# An antibody Fv against a mixed-charge face of a RelE/ParE toxin

The site posed a problem of mixed chemistry: a binder had to cover a hydrophobic patch and an exposed strand while accommodating aspartates on one side and a cluster of lysine and arginine on the other. The target was a type II toxin-antitoxin system RelE/ParE family toxin from Raoultibacter. All structures and binding outcomes here were computed predictions, and none was measured.

Target sequence: MIFLAVRLTMLDYVIGPAMRKDLKKIKSKDLAQIISAAIDSIREDPSCGTAKVGDLAGLVVYRFSHKGVSYRLGYYYSSERSAIVFSLFDTREDFYSRAKRVYDPKTLDASGSSVS

Starting Fv: VH: EVQLVESGGGLVQPGGSLRLSCAASGFTFRDYFMTWVRQAPGKGLEWVSYISPVGGVTYYADSVKGRFTISRDNSKNTLYLQMNSLRAEDTAVYYCARPYYKWSYGDFAVWGQGTLVTVSS VL: DIQMTQSPSSLSASVGDRVTITCQASQDIDDWLNWYQQKPGKAPKLLIYDATNLETGVPSRFSGSGSGTDFTFTISSLQPEDIATYYCQQSDDLPATFGQGTKVEIK

The two are predicted to dock like this:
């Protein structure tokens, strides 16, 4: 099944509009490298994050820390696109309030909607 | 060293077709969004198309939508642009470009030298 | 689409002069603006990203400033090798759009 084949290639991905704005603000080369590595890990195994429930059902969150700051990277898999959609990136303190404000399963596909 | 090399340009009549190639080296090609940008002679730069790292998601400028198809072959480290129903206003030097980071696609940090497409009766 | 307007379209200056180019966006793009140098017959080269950040290897005589809708690119002391056309480009929204260019020449 898919598990036999998945380790041969990384999954495709797109960056949602909110995520794009979040990533543009990053000025630290060290943090940028950690985010790149996180994106690679998620593309290799999307289950490495924590699936959310309730109002955020459908969102998966990957956690990491850098220089004492806790970060959250939100994503989901779009079967329509056969790609991971990276939707939100923030510190732990701000991430979940932003996700609840802007998260709607229909609007989490925002990279495709806002790009087209 | 990161390099991008375009080829496949030439002279074609209106309504004709061409396929451009961009050979990539010096980086992990399959991890990056890739882009085509064009420049009409004596004019400014115009974004043409983006493609996702595996190739499943594409986006086009309105001026080329329906006529141009971006694609990639990650096993050959090559980006393509299939241009159909060519018009005189498609005459330009076509550049392929790579973004600064794997997750960006609105900036053009690495450029090829370009390939000239001339659409003329 | 976000319109980018550069000024002037061309300029001539002496070696050692301070050169200033402006770029105006049709809407607020925060600091999501890049500057490129293009020498005749060559591809564009990224000089400055996100309004103010010099790309690696770019001489310190180049600088950028601004946010929102109004941006400035400066060459503090023009050198002969700086003869080129300079473009601004917004990366806030798709499609990416460029200014029409500013041709810089030596008197």
């Amino acid at each position: 099944m898919i598990f036999l084949a998945v380790r041969l290639t990384m999954l495709d991905y797109v960056i949602g509009p909110a995520m794009r704005k979040d990533l543009k603000k990053i000025k630290s080369k060290d943090l940028a490298q950690i985010i790149s590595a996180a994106i690679d890990s998620i593309r290799e195994d999307p289950s490495c994050g924590t699936a959310k429930v309730g109002d955020l059902a459908g969102l998966v969150v990957y956690r990491f820390s850098h220089k004492g700051v806790s970060y959250r990277l939100g994503y989901y898999y779009s079967s329509e696109r056969s790609a991971i959609v990276f939707s939100l990136f923030d510190t732990r303190e701000d991430f979940y309030s932003r996700a609840k404000r802007v998260y709607d399963p229909k609007t989490l596909d925002a990279s495709g909607s806002s790009v087209s | 060293e990161v390099q991008l090399v375009e080829s496949g340009g030439g002279l074609v009549q209106p309504g004709g077709s061409l396929r451009l190639s961009c050979a990539a080296s010096g980086f992990t090609f399959r991890d990056y969004f890739m882009t085509w940008v064009r420049q009409a002679p004596g004019k400014g730069l115009e974004w043409v198309s983006y493609i996702s790292p595996v190739g499943g998601v594409t986006y086009y400028a309105d001026s080329v939508k329906g006529r141009f198809t971006i694609s990639r072959d990650n096993s050959k480290n090559t980006l393509y642009l299939q241009m159909n129903s060519l018009r005189a206003e498609d005459t330009a030097v076509y550049y392929c470009a790579r973004p600064y980071y794997k997750w960006s696609y609105g900036d053009f940090a690495v450029w090829g030298q370009g390939t000239l497409v001339t659409v003329s009766s | 689409d976000i319109q980018m307007t550069q000024s002037p379209s061309s300029l001539s200056a002496s070696v050692g002069d301070r050169v200033t180019i402006t770029c105006q966006a049709s809407q607020d793009i925060d600091d999501w603006l890049n500057w490129y140098q293009q020498k005749p017959g060559k591809a564009p080269k990224l000089l400055i990203y996100d309004a103010t950040n010099l790309e690696t290897g770019v001489p310190s005589r180049f600088s950028g400033s601004g946010s929102g809708t109004d941006f400035t690119f400066t060459i503090s002391s023009l050198q002969p090798e700086d003869i080129a056309t300079y473009y601004c480009q917004q990366s806030d929204d798709l499609p990416a759009t460029f200014g029409q260019g500013t041709k810089v020449e030596i008197k």

Numbering is sequential along each chain, and binder residues are marked VH or VL. Each variant was made from the best design so far, called the template.

In the starting model, VH Trp103 lay against target Ile15, Leu23, Ala32, Ser36 and Ile39. CDR-H2 gathered around target Asp12, while the VL loops faced the basic stretch from target Arg20 to Lys27.

## The CDR-H2 turn

The first variant combined VH Gly55Gln, VL Asp50Ser and VL Leu94Val. The glycine backbone had hydrogen-bonded to target Asp12, the aspartate had formed a salt bridge with target Lys24, and the leucine had made no lasting contact. Together the mutations strongly disfavored predicted binding. The Fv could not be placed reliably, and no single change could be blamed.

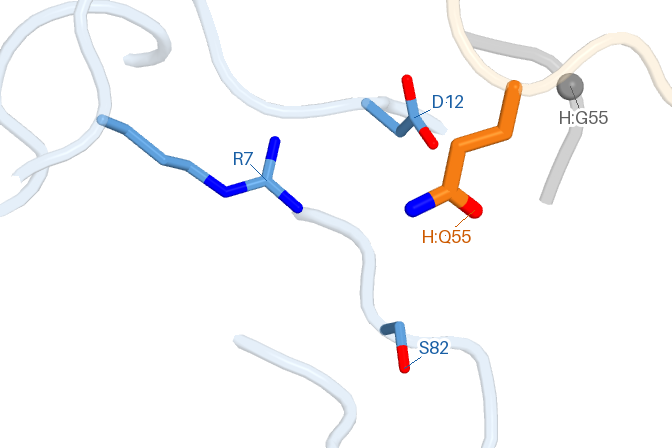
VH Gly55Gln is shown near target Arg7, Asp12 and Ser82, with the old residue gray, the new one orange and the target's residues blue. Here and below, any dashes link polar atoms that lie close in one sampled model; only those that persist from model to model count as bonds in the text.

VH Gly55Pro altered only the glycine that bonded to target Asp12. All told, this variant was predicted to bind far more weakly. No dependable pose emerged, perhaps because the turn needed glycine's backbone freedom or small size.

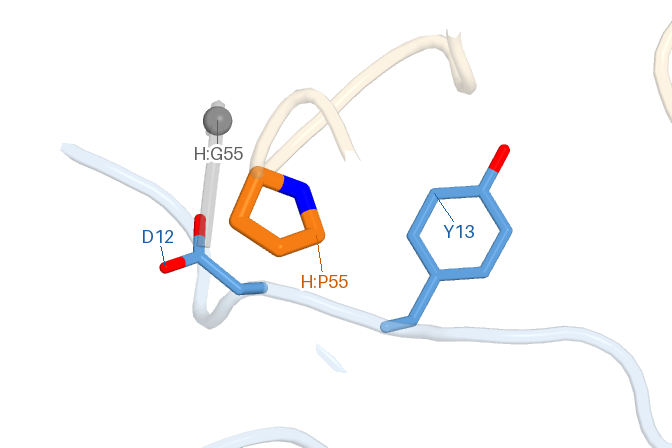
VH Gly55Pro is shown beside target Asp12 and Tyr13.

## CDR-H3, CDR-L2 and their neighbors

VH Tyr105Lys replaced a tyrosine that lay against target Ile15 and Arg20 and hydrogen-bonded to the Ile15 backbone. Predicted binding was on par with that of the template, which was retained. The lysine only grazed Ile15, but contacts shifted elsewhere, and a new salt bridge from VL Asp31 to target Lys24 may have helped compensate.

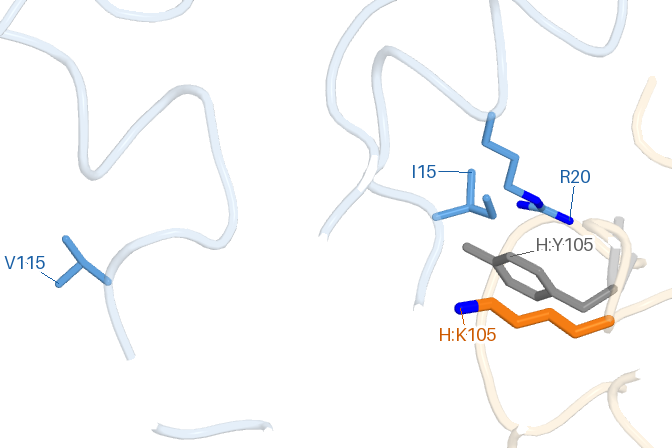
VH Tyr105Lys is shown with target Ile15, Arg20 and Val115.

VH Ser52Leu, VH Tyr59Lys and VL Asp50Asn came together. The serine had hydrogen-bonded to target Asp12, and the aspartate had paired with target Lys24. The tyrosine had rested on target Val115 and Ser116, bonding to the Val115 backbone. The combination heavily disfavored modelled binding and left the pose uncertain. Disturbing polar contacts at separate places may have been too costly.

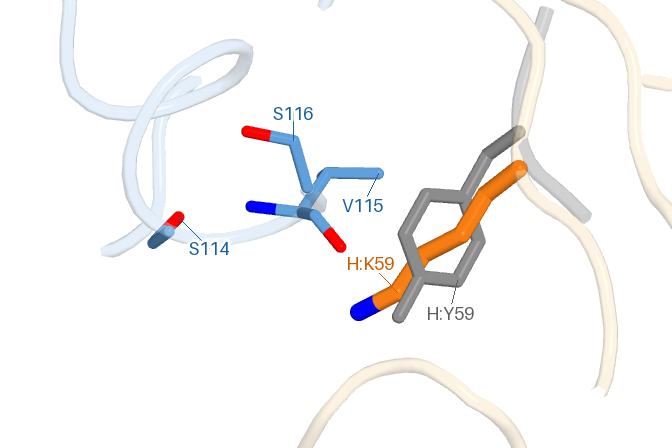
VH Tyr59Lys is laid onto the template's pose beside target Ser114, Val115 and Ser116.

VL Asp50Arg reversed the charge of the residue paired with target Lys24. Overall, the variant was predicted to bind about as well as the template, and it was not kept. The arginine hydrogen-bonded to the backbone of target Lys24 and Ile26 but approached the positive Lys27, while VL Asp92 took up a salt bridge with Lys24. That exchange suggested the original bridge was replaceable.

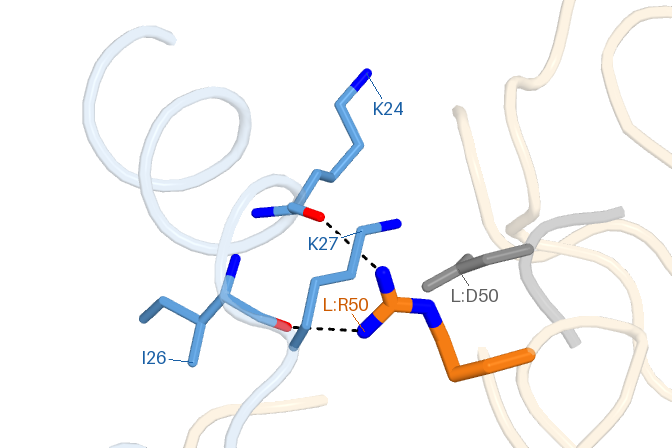
VL Asp50Arg is shown with target Lys24, Ile26 and Lys27.

Another variant carried VH Val57Gly, VH Lys102His and VL Asp50Leu. The valine had touched target Val14, and the aspartate target Lys24. The lysine had formed a salt bridge with target Asp40 and a backbone hydrogen bond to target Tyr13. Computed binding was much worse than the template's. Without a trustworthy pose, contacts could not explain the loss.

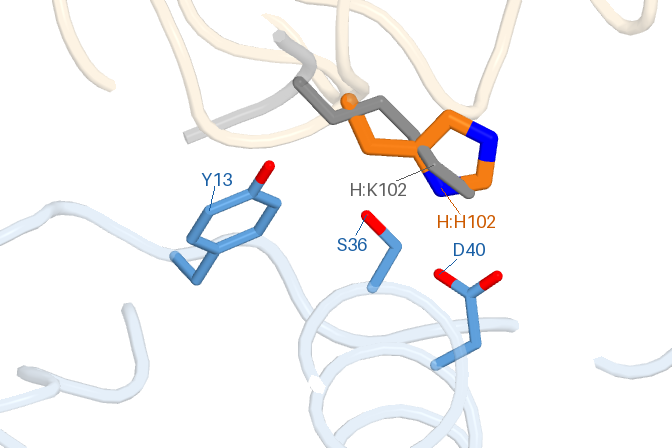
VH Lys102His is shown among target Tyr13, Ser36 and Asp40.

## CDR-H2 around target Asp12

VH Gly55His put an imidazole on the glycine whose backbone met target Asp12. The mutation strongly disfavored predicted binding. The complex had no well-defined arrangement. Histidine, unlike proline, keeps its backbone NH, so crowding or backbone strain seemed the likelier common cause.

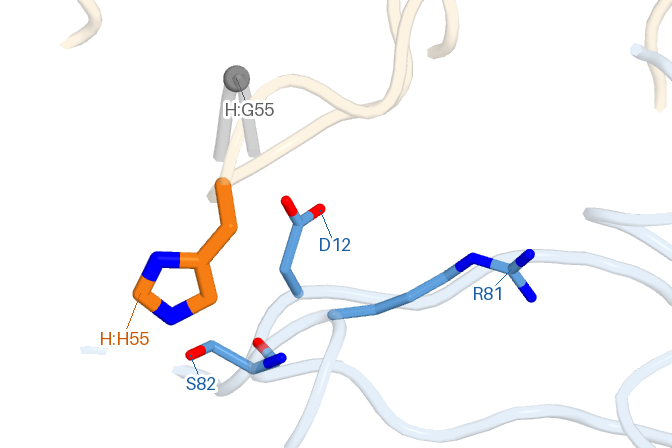
VH Gly55His is laid onto the template's pose near target Asp12, Arg81 and Ser82.

VH Gly55Leu placed an aliphatic side chain at the same contact with target Asp12. This variant was expected to bind far more weakly, and it too lacked a reliable pose. Such different replacements faring alike suggested that the turn tolerated side chains poorly here, whatever their chemistry.

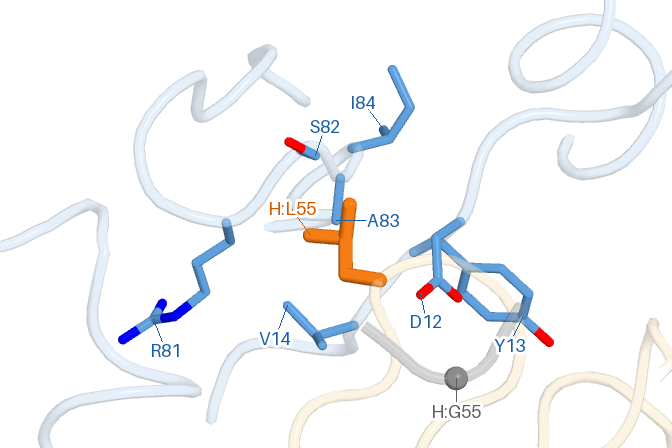
VH Gly55Leu is laid onto the template's pose near target Asp12 to Val14 and Arg81 to Ile84.

VH Val54Gly trimmed the adjacent residue, which had leaned on target Asp12 and bonded to it through the backbone. Predicted binding was better than the template's, and the mutation was carried forward. The backbone bond survived without the side-chain contact, so added flexibility may have let the turn settle around the carboxylate. Farther away, VH Tyr105 gained a backbone bond to target Arg20, and VL Ser91 lost its bond to target Lys24.

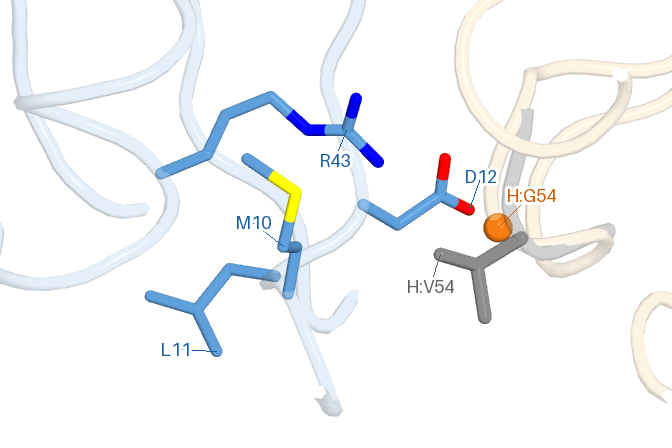
VH Val54Gly is shown with target Met10, Leu11, Asp12 and Arg43.

## The VH loops along the target's strand and helix

VH Lys102Ile replaced a lysine that touched target Ser36, paired with Asp40 and bonded through its backbone to Tyr13. The mutation favored predicted binding and joined the template. Isoleucine kept the backbone bond and nestled against target Ser36 and Ile39, while VH Phe33 gained contact with target Ile15. Extending the hydrophobic contact probably outweighed the salt bridge, whose charges are costly to desolvate.

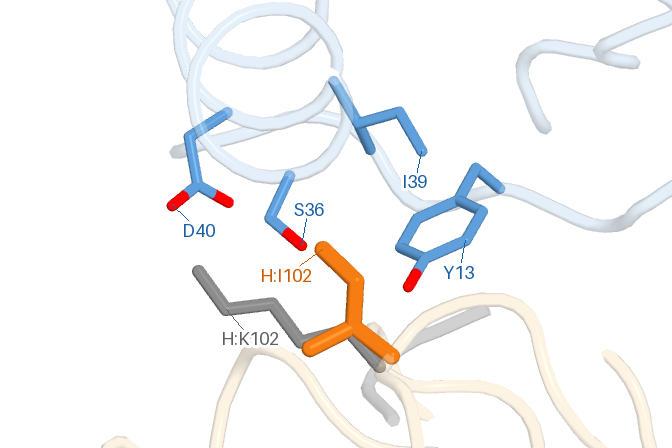
VH Lys102Ile is shown with target Tyr13, Ser36, Ile39 and Asp40.

VH Ser52Asp, VH Pro53Tyr and VH Tyr105Gly changed residues that had engaged target Asp12, Tyr13 and Arg20, respectively. All told, the variant was modelled as binding far more weakly. No convincing pose was found. Repulsion between the new aspartate and target Asp12 was plausible, but could not be separated from the other changes.

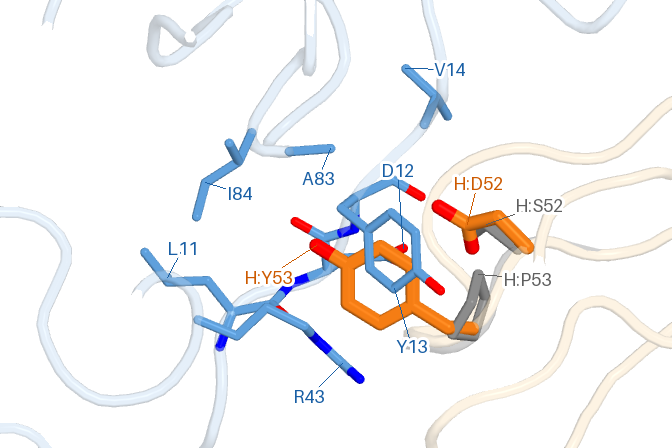
VH Pro53Tyr and VH Ser52Asp are laid onto the template's pose near target Asp12, Tyr13, Val14 and Arg43.

VH Asp31Ser, VH Val57Asn and VL Asp93Ser followed. VH Asp31 had bonded through its backbone to target Tyr13 and paired with Arg43, while sitting near the like-charged Asp40. The valine had touched target Val14, and VL Asp93 had no consistent partner. Computed binding was better than the template's, and all three mutations were kept.

VH Ser31 held the Tyr13 bond and hydrogen-bonded to target Asp40. VH Asn57 stayed against Val14 and bonded to target Asp12 and the Arg81 backbone. VH Tyr59 also bonded to Arg81, while VH Gly55 lost its bond to Asp12, and VL Ser93 remained unengaged. Relieved repulsion and new hydrogen bonds could both have helped, but no mutation was tested alone.

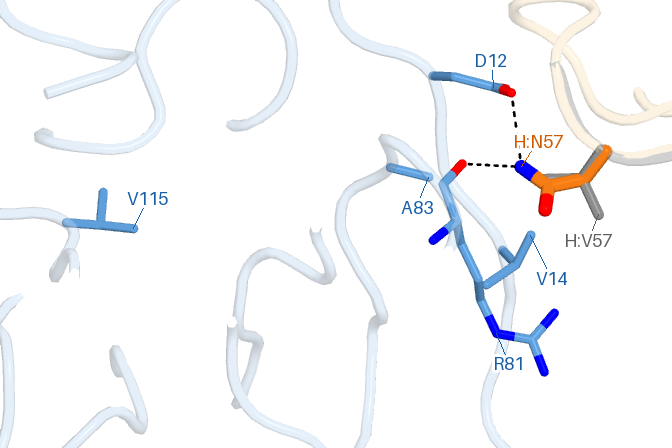
VH Val57Asn is shown with target Asp12, Val14, Arg81, Ala83 and Val115.

VH Asn57Asp, VH Ile102Leu and VH Tyr105Glu were then combined. The asparagine had linked target Asp12, Val14 and Arg81, the isoleucine had met target Tyr13, Ser36 and Ile39, and the tyrosine had lain along target Arg20. The set strongly disfavored predicted binding and gave no reliable complex. A carboxylate beside target Asp12 was again a suspect, though an unproven one.

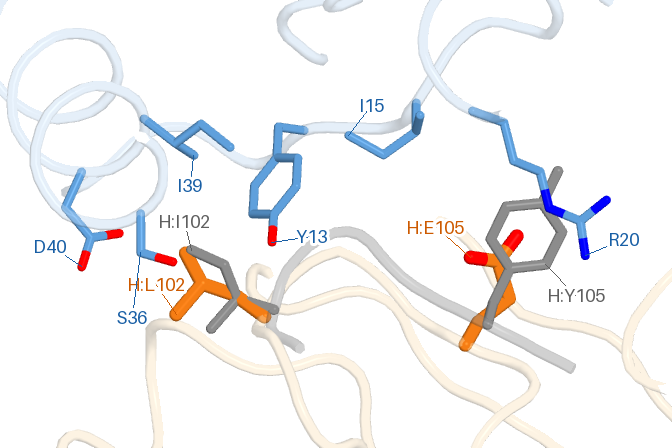
VH Ile102Leu and VH Tyr105Glu are shown with target Tyr13, Ile15, Arg20, Ser36, Ile39 and Asp40.

## CDR-H3 beside target Arg20

VH Tyr105Trp enlarged a residue that rested on target Arg20 and bonded to it through the backbone. On balance, the variant was predicted to bind much as before, and the template stood. The indole still lay against Arg20, but backbone bonds to that arginine from this position and VL Asp92 disappeared. Gains elsewhere, including a salt bridge from VL Asp50 to target Lys24, may have offset them.

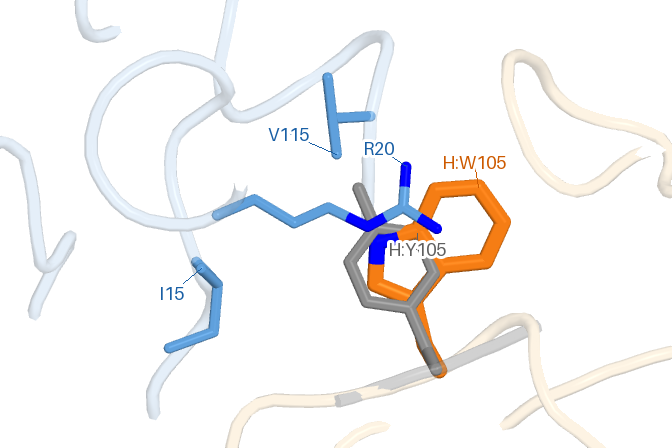
VH Tyr105Trp is shown with target Ile15, Arg20 and Val115.

VH Tyr105Thr exchanged the same ring on target Arg20 for a small polar side chain. Modelled binding was on par with the template's, and the mutation was not adopted. Threonine scarcely reached Arg20, suggesting that the ring's contact contributed little overall.

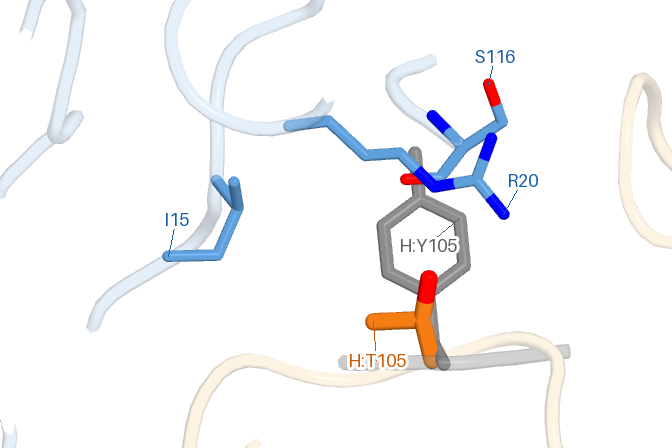
VH Tyr105Thr is shown with target Ile15, Arg20 and Ser116.

## The interface as a whole

The best design carried VH Asp31Ser, VH Val54Gly, VH Val57Asn, VH Lys102Ile and VL Asp93Ser. Its predicted binding was far better than the starting Fv's, and its interface was modelled with confidence.

Final Fv: VH: EVQLVESGGGLVQPGGSLRLSCAASGFTFRSYFMTWVRQAPGKGLEWVSYISPGGGNTYYADSVKGRFTISRDNSKNTLYLQMNSLRAEDTAVYYCARPYYIWSYGDFAVWGQGTLVTVSS VL: DIQMTQSPSSLSASVGDRVTITCQASQDIDDWLNWYQQKPGKAPKLLIYDATNLETGVPSRFSGSGSGTDFTFTISSLQPEDIATYYCQQSDSLPATFGQGTKVEIK

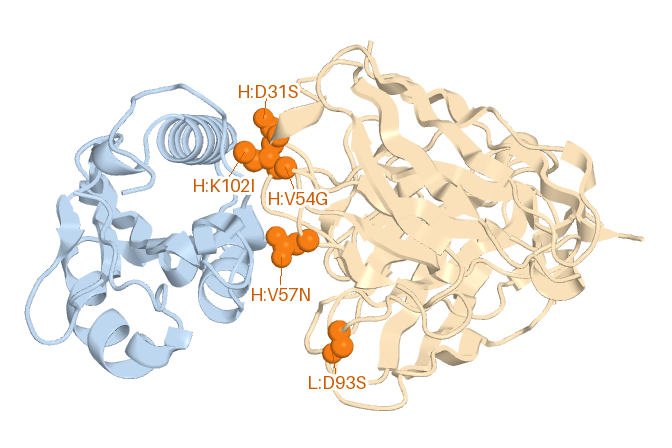
The whole final complex is shown with the target pale blue, the binder pale orange and the side chains that differ from the start as orange spheres.

The predictions favored a hydrophobic center, with isoleucine at VH 102 against target Ser36 and Ile39. VH Trp103 covered the adjoining patch, VH Phe33 met target Tyr13 and Ile15, and VL Trp32 lay across target Arg20 and Lys24, although these aromatics were never varied. Around target Asp12, the preference was for a compact hydrogen-bonding turn, with glycines at VH 54 and 55 supported by VH Ser52 and Gly56. Neutral polar residues at VH 31 and 57 suited the target's aspartates, on the evidence of a combined variant.

VH 105 tolerated varied side chains and VL 50 a charge reversal, without predicted gain. The predictions argued most clearly against replacing VH Gly55 and, more tentatively, against putting carboxylates at VH 52 or 57, next to target Asp12.